A leucine on one strand of the target, a BrnT family toxin from Bradyrhizobium, lay at the heart of this binding site, with nonpolar side chains from the binder gathered around it. To one side was a helix bearing an arginine, and to the other a patch of aromatic and acidic residues. All structures and binding effects described here came from computed models of the complex, and none was measured.

The target sequence: MQFEFDWDPTKAESNRRKHGVAFEAAMGVFSDPLALSLLDNESGEGEERWVTMGRNAAGTLLLVVHTYVDLAADRAAIRIISARYPSSREIRSYEG

The starting design, a 91-residue minibinder: GEEEIKKLINELLDEGYDEDEVLQIVWLAVMKKIGDKIVEELAKKYGLEEALKAVAFLFGPRGQRKYKKEFPAIFRYLKRLIKELKAKKAQ

Here is the predicted structure of the unmutated complex.
């Protein structure tokens, strides 16, 4: 599975100020085979928004809000909208 | 089980999370338990690599879209349960 990432640079800067997370670090979540996605809102006409929780290459658990558009059977485009650290409660629920 | 899920929902509601936040957190917890079990069972038959591929597909957006039909009862049940527990707290 190959991913093509993009994002709004202004949102990336704002996200870094608010949450302390670089979107570059958030990309790594999508290489986690145990990363789990939930549809954040439904759209019949627009982009689907997803929330994905997983670990990047550094082992950091992140919660990423993003789009997901199929490009081919083995390729998808991902636009990162926001990324944050999960709360203690979210970590506990995710890890069991 | 169901009592663990109710306990988690009540704790999240007491902490001030709204219904959508509660649903998201609870769904993640439920799917993680299911995924761990799937990896365990599939790895016995097909090896760890194949088990991880199946979970990676299931947990990603493509698998979640496809299996939304296969999990609609669970998702609807969780949404209903959250509303019921919130209503009980308001009484």
């Amino acid at each position: 599975m190959q991913f093509e990432f993009d994002w709004d640079p202004t949102k990336a800067e704002s996200n870094r100020r608010k949450h302390g997370v670089a979107f570059e670090a958030a990309m790594g979540v999508f290489s986690d085979p145990l990363a789990l996605s939930l549809l954040d809102n439904e759209s019949g006409e627009g982009e689907e928004r997803w929330v994905t929780m997983g670990r990047n290459a550094a082992g950091t658990l992140l919660l990423v809000v993003h789009t997901y558009v199929d490009l081919a059977a083995d390729r998808a485009a991902i636009r990162i909208i926001s990324a944050r650290y999960p709360s203690s409660r979210e970590i506990r629920s995710y890890e069991g | 089980g169901e009592e663990e899920i109710k306990k988690l929902i009540n704790e999240l509601l007491d902490e001030g999370y709204d219904e959508d936040e509660v649903l998201q957190i609870v769904w993640l917890a439920v799917m993680k338990k299911i995924g761990d079990k799937i990896v365990e069972e599939l790895a016995k038959k097909y090896g760890l690599e194949e088990a991880l591929k199946a979970v990676a597909f299931l947990f990603g957006p493509r698998g979640q879209r496809k299996y939304k039909k296969e999990f609609p009862a669970i998702f609807r049940y969780l949404k209903r349960l959250i509303k019921e527990l919130k209503a009980k707290k308001a009484q």

In the starting model, binder helix 2 lay across that leucine, Leu36, and nearby Leu38. Helix 1 met the target's Arg89, helix 3 touched its loop at Pro33 and Leu34, and helix 4 reached its Trp50, Tyr68 and Asp70. Each design was built from the best design so far and compared with it.

The first mutant, L52I, was classified by prediction as strongly affinity-reducing. Leu52, in binder helix 3, had rested against the target's Leu34, and the isoleucine version could not be placed reliably on the target. Isoleucine is just as greasy but branches closer to the backbone, which may have suited the helix or the contact less well. The change was dropped.

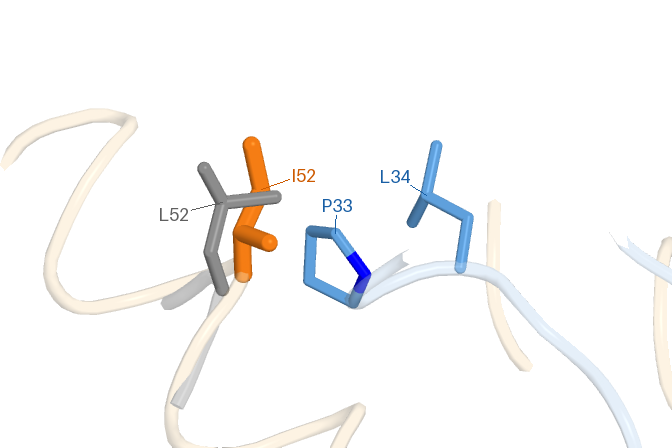
L52I laid onto the earlier design's pose near target Pro33 and Leu34, with the old side chain gray, the new one orange and target residues blue. Dashes in these pictures mark polar contacts in a single prediction; the discussion ignores those that don't recur across predictions.

Introducing L12H/F75R into the binder lowered its predicted affinity. Leu12 in helix 1 had leaned on the target's Arg89, and Phe75 in helix 5 on its Leu38. Both changes put polar groups where nonpolar ones had been packing, and no dependable binding mode emerged. Either could have been responsible, and neither was kept.

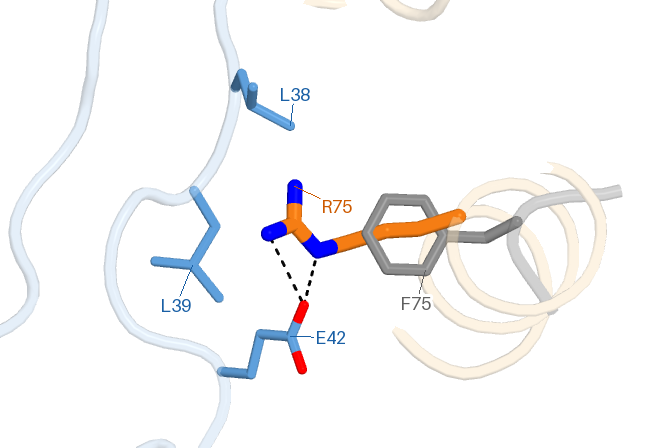
F75R beside target Leu38, Leu39 and Glu42.

The binder was next altered by L8W/P61I, and its modelled grip loosened sharply. Leu8 in helix 1 had only grazed the target's Arg89 and Ser93, whereas Pro61 in helix 4 had nestled against its Ser37, Trp50 and Tyr68. The new complex was too uncertain to read. A bulky tryptophan might have crowded the edge, or losing proline might have reshaped helix 4. The starting design stayed.

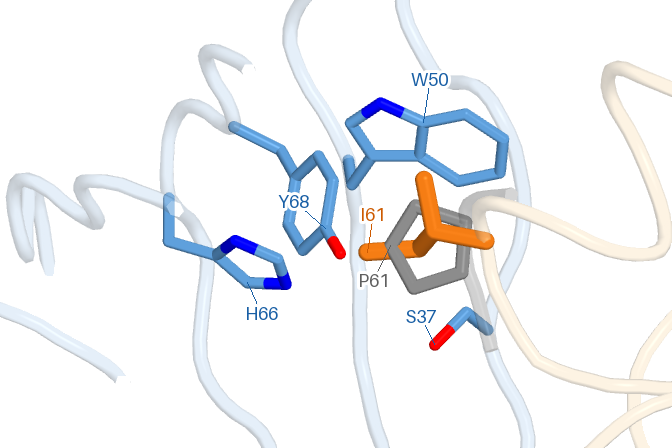
P61I among target Ser37, Trp50, His66 and Tyr68.

R62L was classed as a large loss of predicted affinity. Arg62 in binder helix 4 had formed a salt bridge with the target's Asp70, hydrogen-bonded to its backbone at Ala72, Ala73 and Arg75, and lain against its Met1 and Tyr68. A leucine side chain offers neither charge nor hydrogen bonds, which probably explains why this design found no convincing position. It was discarded.

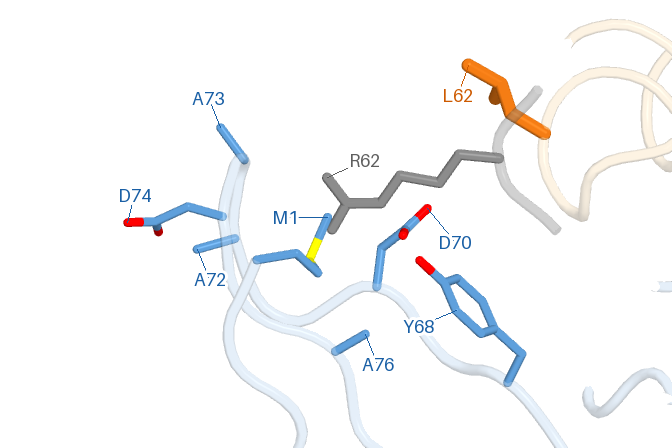
R62L with target Met1, Tyr68, Asp70 and the stretch around Ala73.

Putting E15L/M31W into the binder greatly lowered its expected affinity. Glu15 in helix 1 had paired with the charge of the target's Arg89, and Met31 in helix 2 had touched its Leu36. With no trustworthy arrangement to inspect, the lost salt bridge and an oversized ring at Leu36 were both plausible causes. The pair was set aside.

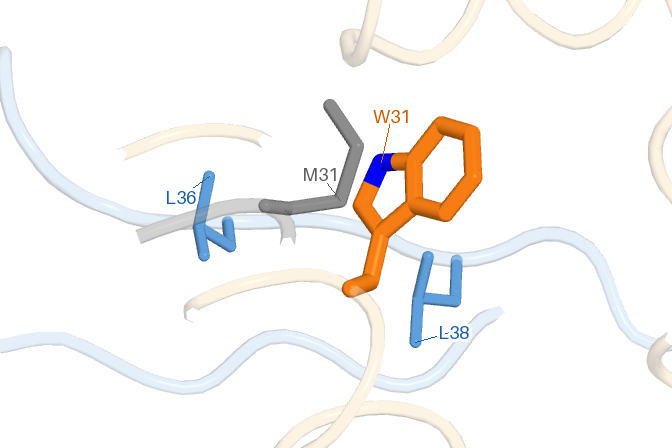
M31W next to target Leu36 and Leu38.

With R62E/K68E, the binder's computed grip became far looser. Lys68 in helix 5 had no lasting target contact in the starting model, but position 62 faced the target's Asp70, where a glutamate would bring like charges together. Repulsion was a reasonable suspect, although the placement was unreliable and the changes were not tested separately. Neither was carried forward.

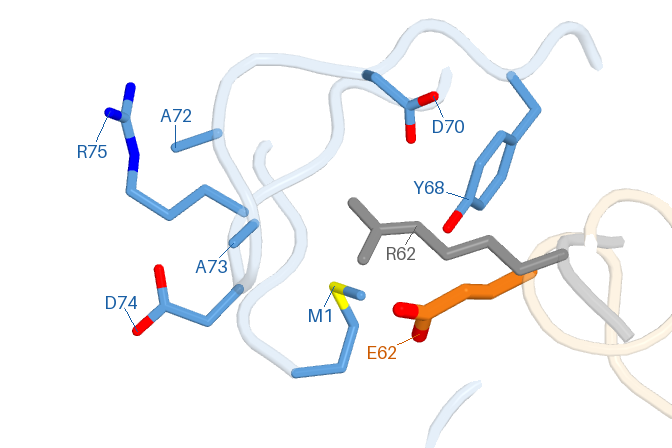
R62E facing target Met1, Tyr68, Asp70 and Ala72 through Arg75.

The mutant G35Q was predicted to be strongly affinity-enhancing. Gly35 in binder helix 2 had made no consistent contact. Glutamine reached across, hydrogen-bonded to the backbone of the target's Leu34 and settled against its Leu34 and Leu36. Nearby, the binder's Ala56 gained a backbone-to-backbone hydrogen bond with target Pro33. The new side chain seemed to fill a gap while satisfying an exposed backbone group, and replacing glycine may also have steadied the helix. This became the best design so far.

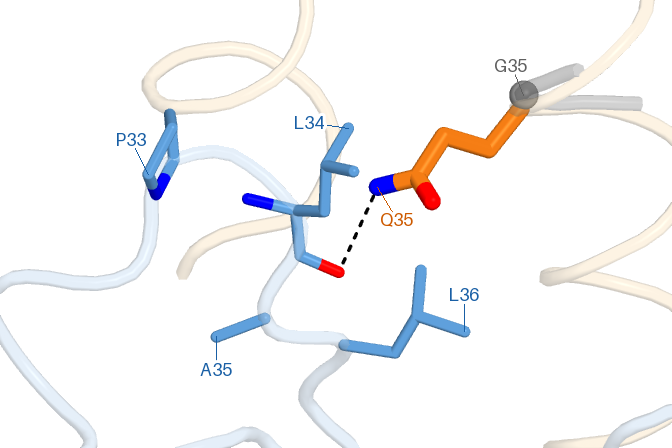
G35Q alongside target Pro33, Leu34, Ala35 and Leu36.

Introducing L23F into that design kept its predicted affinity about the same. Leu23 in helix 2 had not engaged the target, while phenylalanine reached the target's Leu38. Contacts along the target's helix also shifted: binder Gln24 gained a hydrogen bond to Glu90, for instance, while binder Leu8 left Ser93. The extra ring brought no clear net benefit and was not retained.

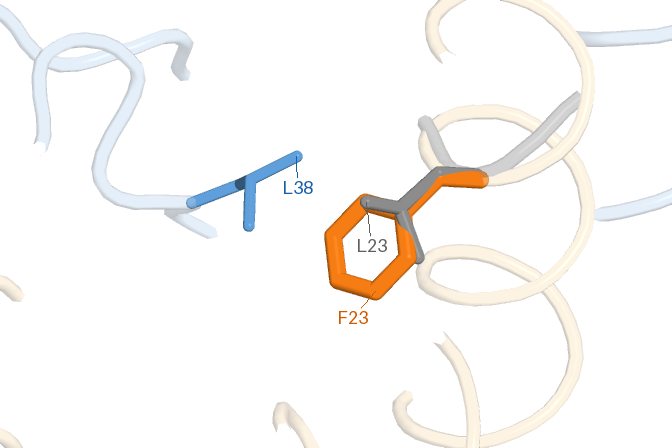
L23F near target Leu38.

The binder was then altered by M31V, which loosened its modelled hold. Both methionine and valine touched the target's Leu36 from helix 2, and the shifts elsewhere matched those seen with the neutral L23F, so the contacts did not explain the loss. Valine is shorter and less comfortable in a helix, and either property might have mattered. Met31 stayed.

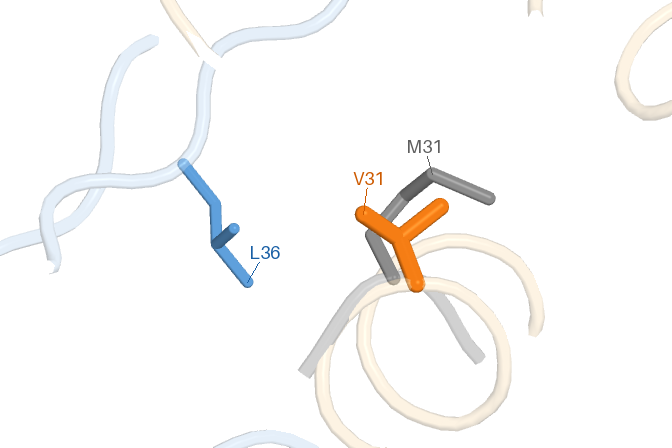
M31V against target Leu36.

K32V fell into the affinity-reducing class in the predictions. Lys32 in binder helix 2 had lain against the target's Leu36 and Tyr94, a reminder that much of a lysine is hydrocarbon. Valine kept both partners, leaving no obvious missing contact at this position. Perhaps the smaller side chain covered them less fully. The G35Q design remained the best so far.

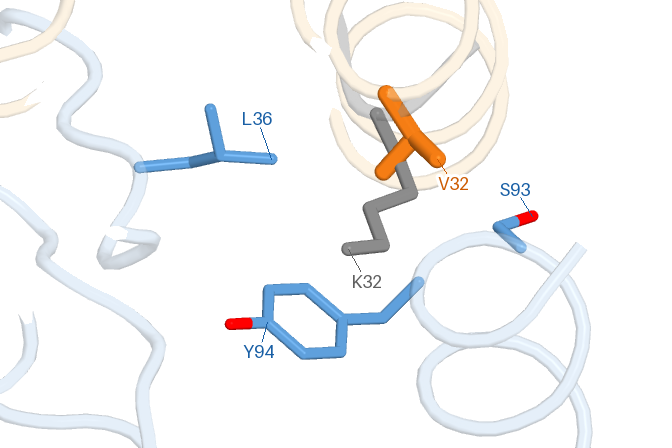
K32V with target Leu36, Ser93 and Tyr94.

Introducing P72K raised the binder's predicted affinity. Neither residue at this helix 5 position made regular contact with the target. Elsewhere, binder Gln24 and the Ile25 backbone gained hydrogen bonds to target Glu90 and Ser93, respectively, but the same rearrangement had accompanied neutral and harmful changes. The benefit was probably indirect, perhaps from relieving the helix of a proline, which cannot donate a backbone hydrogen bond. P72K was carried forward with G35Q.

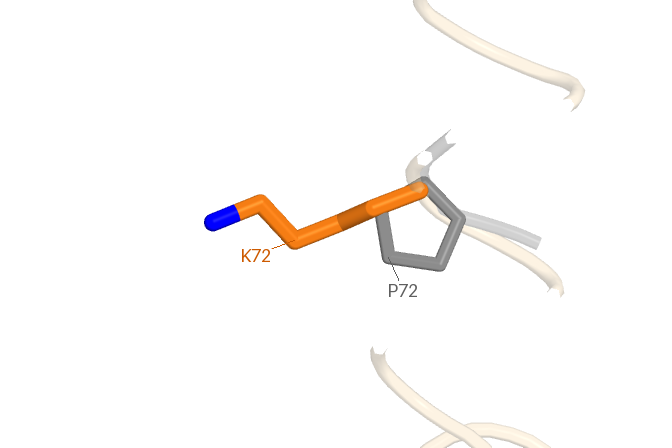
P72K, with no target residue close enough to be drawn.

The binder was altered by Q35W/F59T, and its computed grip slackened greatly. Tryptophan at 35 still touched the target's Leu34 and Leu36 but lost glutamine's hydrogen bond. In helix 3, threonine at 59 gained a hydrogen bond to the backbone of target Ala35 while giving up phenylalanine's packing against Leu36. The binder's Leu28 also came away from Leu36, and its Trp27 lost a hydrogen bond to the target's Ser37 backbone. Poorer coverage of this strand was a likely cause, though the blame could not be divided. Both changes were rejected.

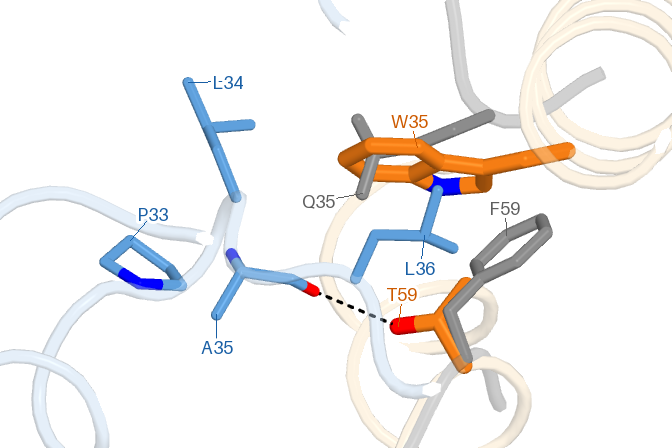
Q35W/F59T around target Pro33, Leu34, Ala35 and Leu36.

The mutant E40K/R62K was computed to be roughly affinity-neutral. Position 40 in binder helix 2 stayed out of the interface. Lysine at 62 lost arginine's hydrogen bonds to the target backbone, yet preserved the salt bridge to Asp70 and the contacts with Met1 and Tyr68. Set beside the leucine and glutamate designs, this suggested that a long, positively charged side chain was the main requirement there, although E40K could have masked a cost. The pair was not adopted.

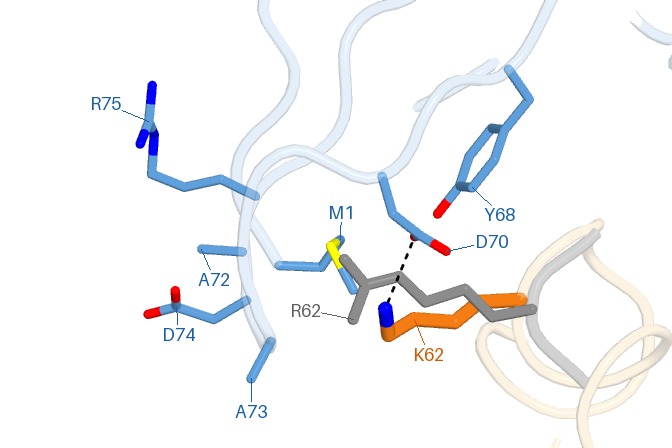
R62K beside target Met1, Tyr68, Asp70 and Ala72 through Arg75.

Introducing L23F, this time into the G35Q/P72K binder, left its expected affinity essentially unchanged. The phenylalanine again reached the target's Leu38, now with no shifts elsewhere. That leucine already had binder side chains around it, so another may have had little left to bury. Leu23 was kept.

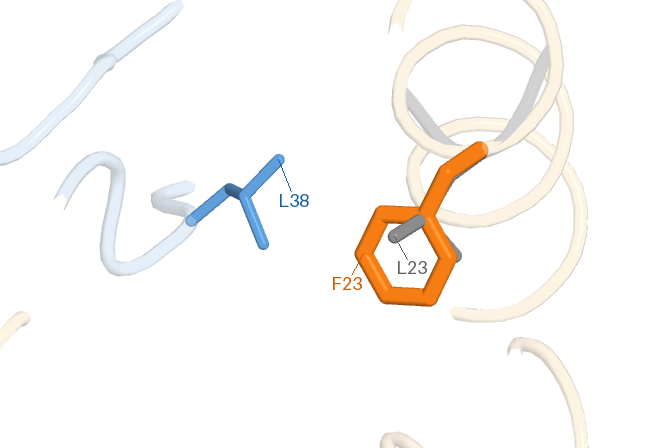
L23F and target Leu38.

After the change A29Q, the binder's modelled grip stayed about as it was. Alanine in helix 2 had touched the target's Ser93, and glutamine did the same without adding a hydrogen bond. The position apparently had room for a longer polar side chain but gained nothing from it, so alanine remained.

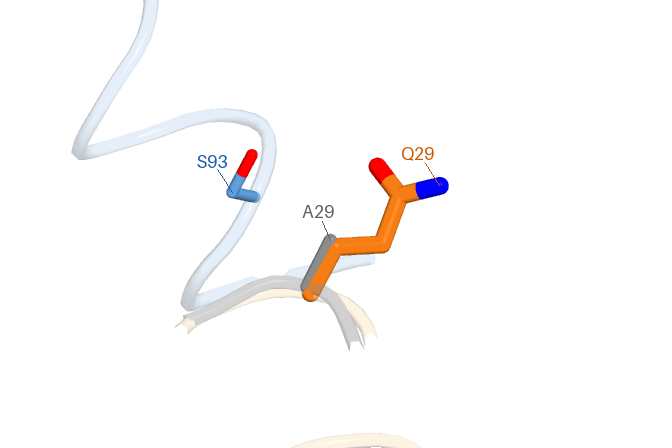
A29Q next to target Ser93.

The mutant L28F/K32I was classified as affinity-enhancing in the predictions. Leu28 in binder helix 2 had touched the target's Leu36, Met53 and Glu90. Phenylalanine left Glu90, kept the others and spread onto Ser37, Leu38, Val51, Leu63 and Tyr94, a largely nonpolar surface well suited to a broad ring. One turn along, Ile32 retained lysine's contacts with target Leu36 and Tyr94 and added Met53, which valine had not reached. Fuller hydrophobic packing probably accounted for the gain, though neither change was tested alone. Both were kept.

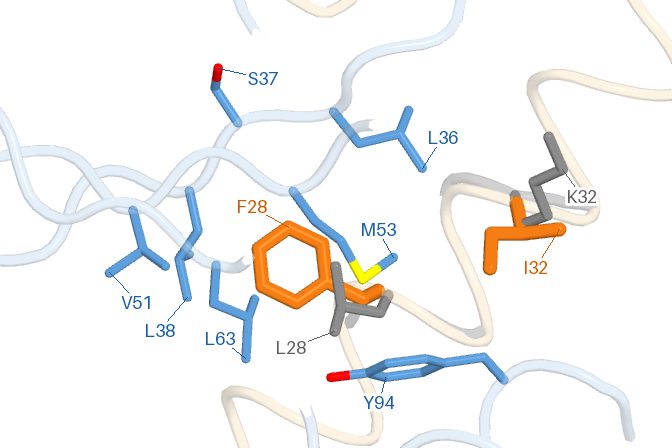
L28F/K32I among target Leu36, Ser37, Leu38, Val51, Met53, Leu63 and Tyr94.

The best design overall thus carried L28F/K32I/G35Q/P72K. Its interface was modelled with confidence, and its predicted binding was far better than that of the starting design.

Its sequence: GEEEIKKLINELLDEGYDEDEVLQIVWFAVMIKIQDKIVEELAKKYGLEEALKAVAFLFGPRGQRKYKKEFKAIFRYLKRLIKELKAKKAQ

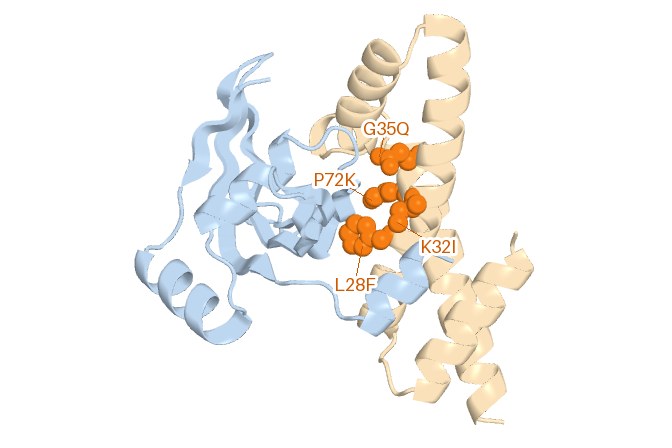
The whole final complex, with the target pale blue, the binder pale orange and the side chains that differ from the start as orange spheres.

Against this target, the predictions favored a binder that covered the nonpolar surface around Leu36, Leu38 and Met53. On the binder, that meant phenylalanine at 28 together with isoleucine at 32, supported by Met31 and Phe59, with Leu52 against the neighboring target loop. They also favored glutamine at 35, which could both pack and hydrogen-bond to the target's Leu34 backbone, and a long, positive side chain at 62 facing the target's Asp70. The best design retained Pro61 by the target's aromatic residues, Phe75 on its Leu38 and glutamates beside its Arg89, though none of these was tested alone. Away from the interface, lysine was preferred to proline at binder position 72.

The changes to avoid, by the same predictions, were valine at binder position 31 or 32, isoleucine at 52, loss of the positive charge at 62, and tryptophan at 35 combined with threonine at 59. Larger side chains at 23 and 29 were tolerated but earned nothing. Added bulk appeared most useful where it filled the target's hydrophobic surface or gave its exposed backbone a partner.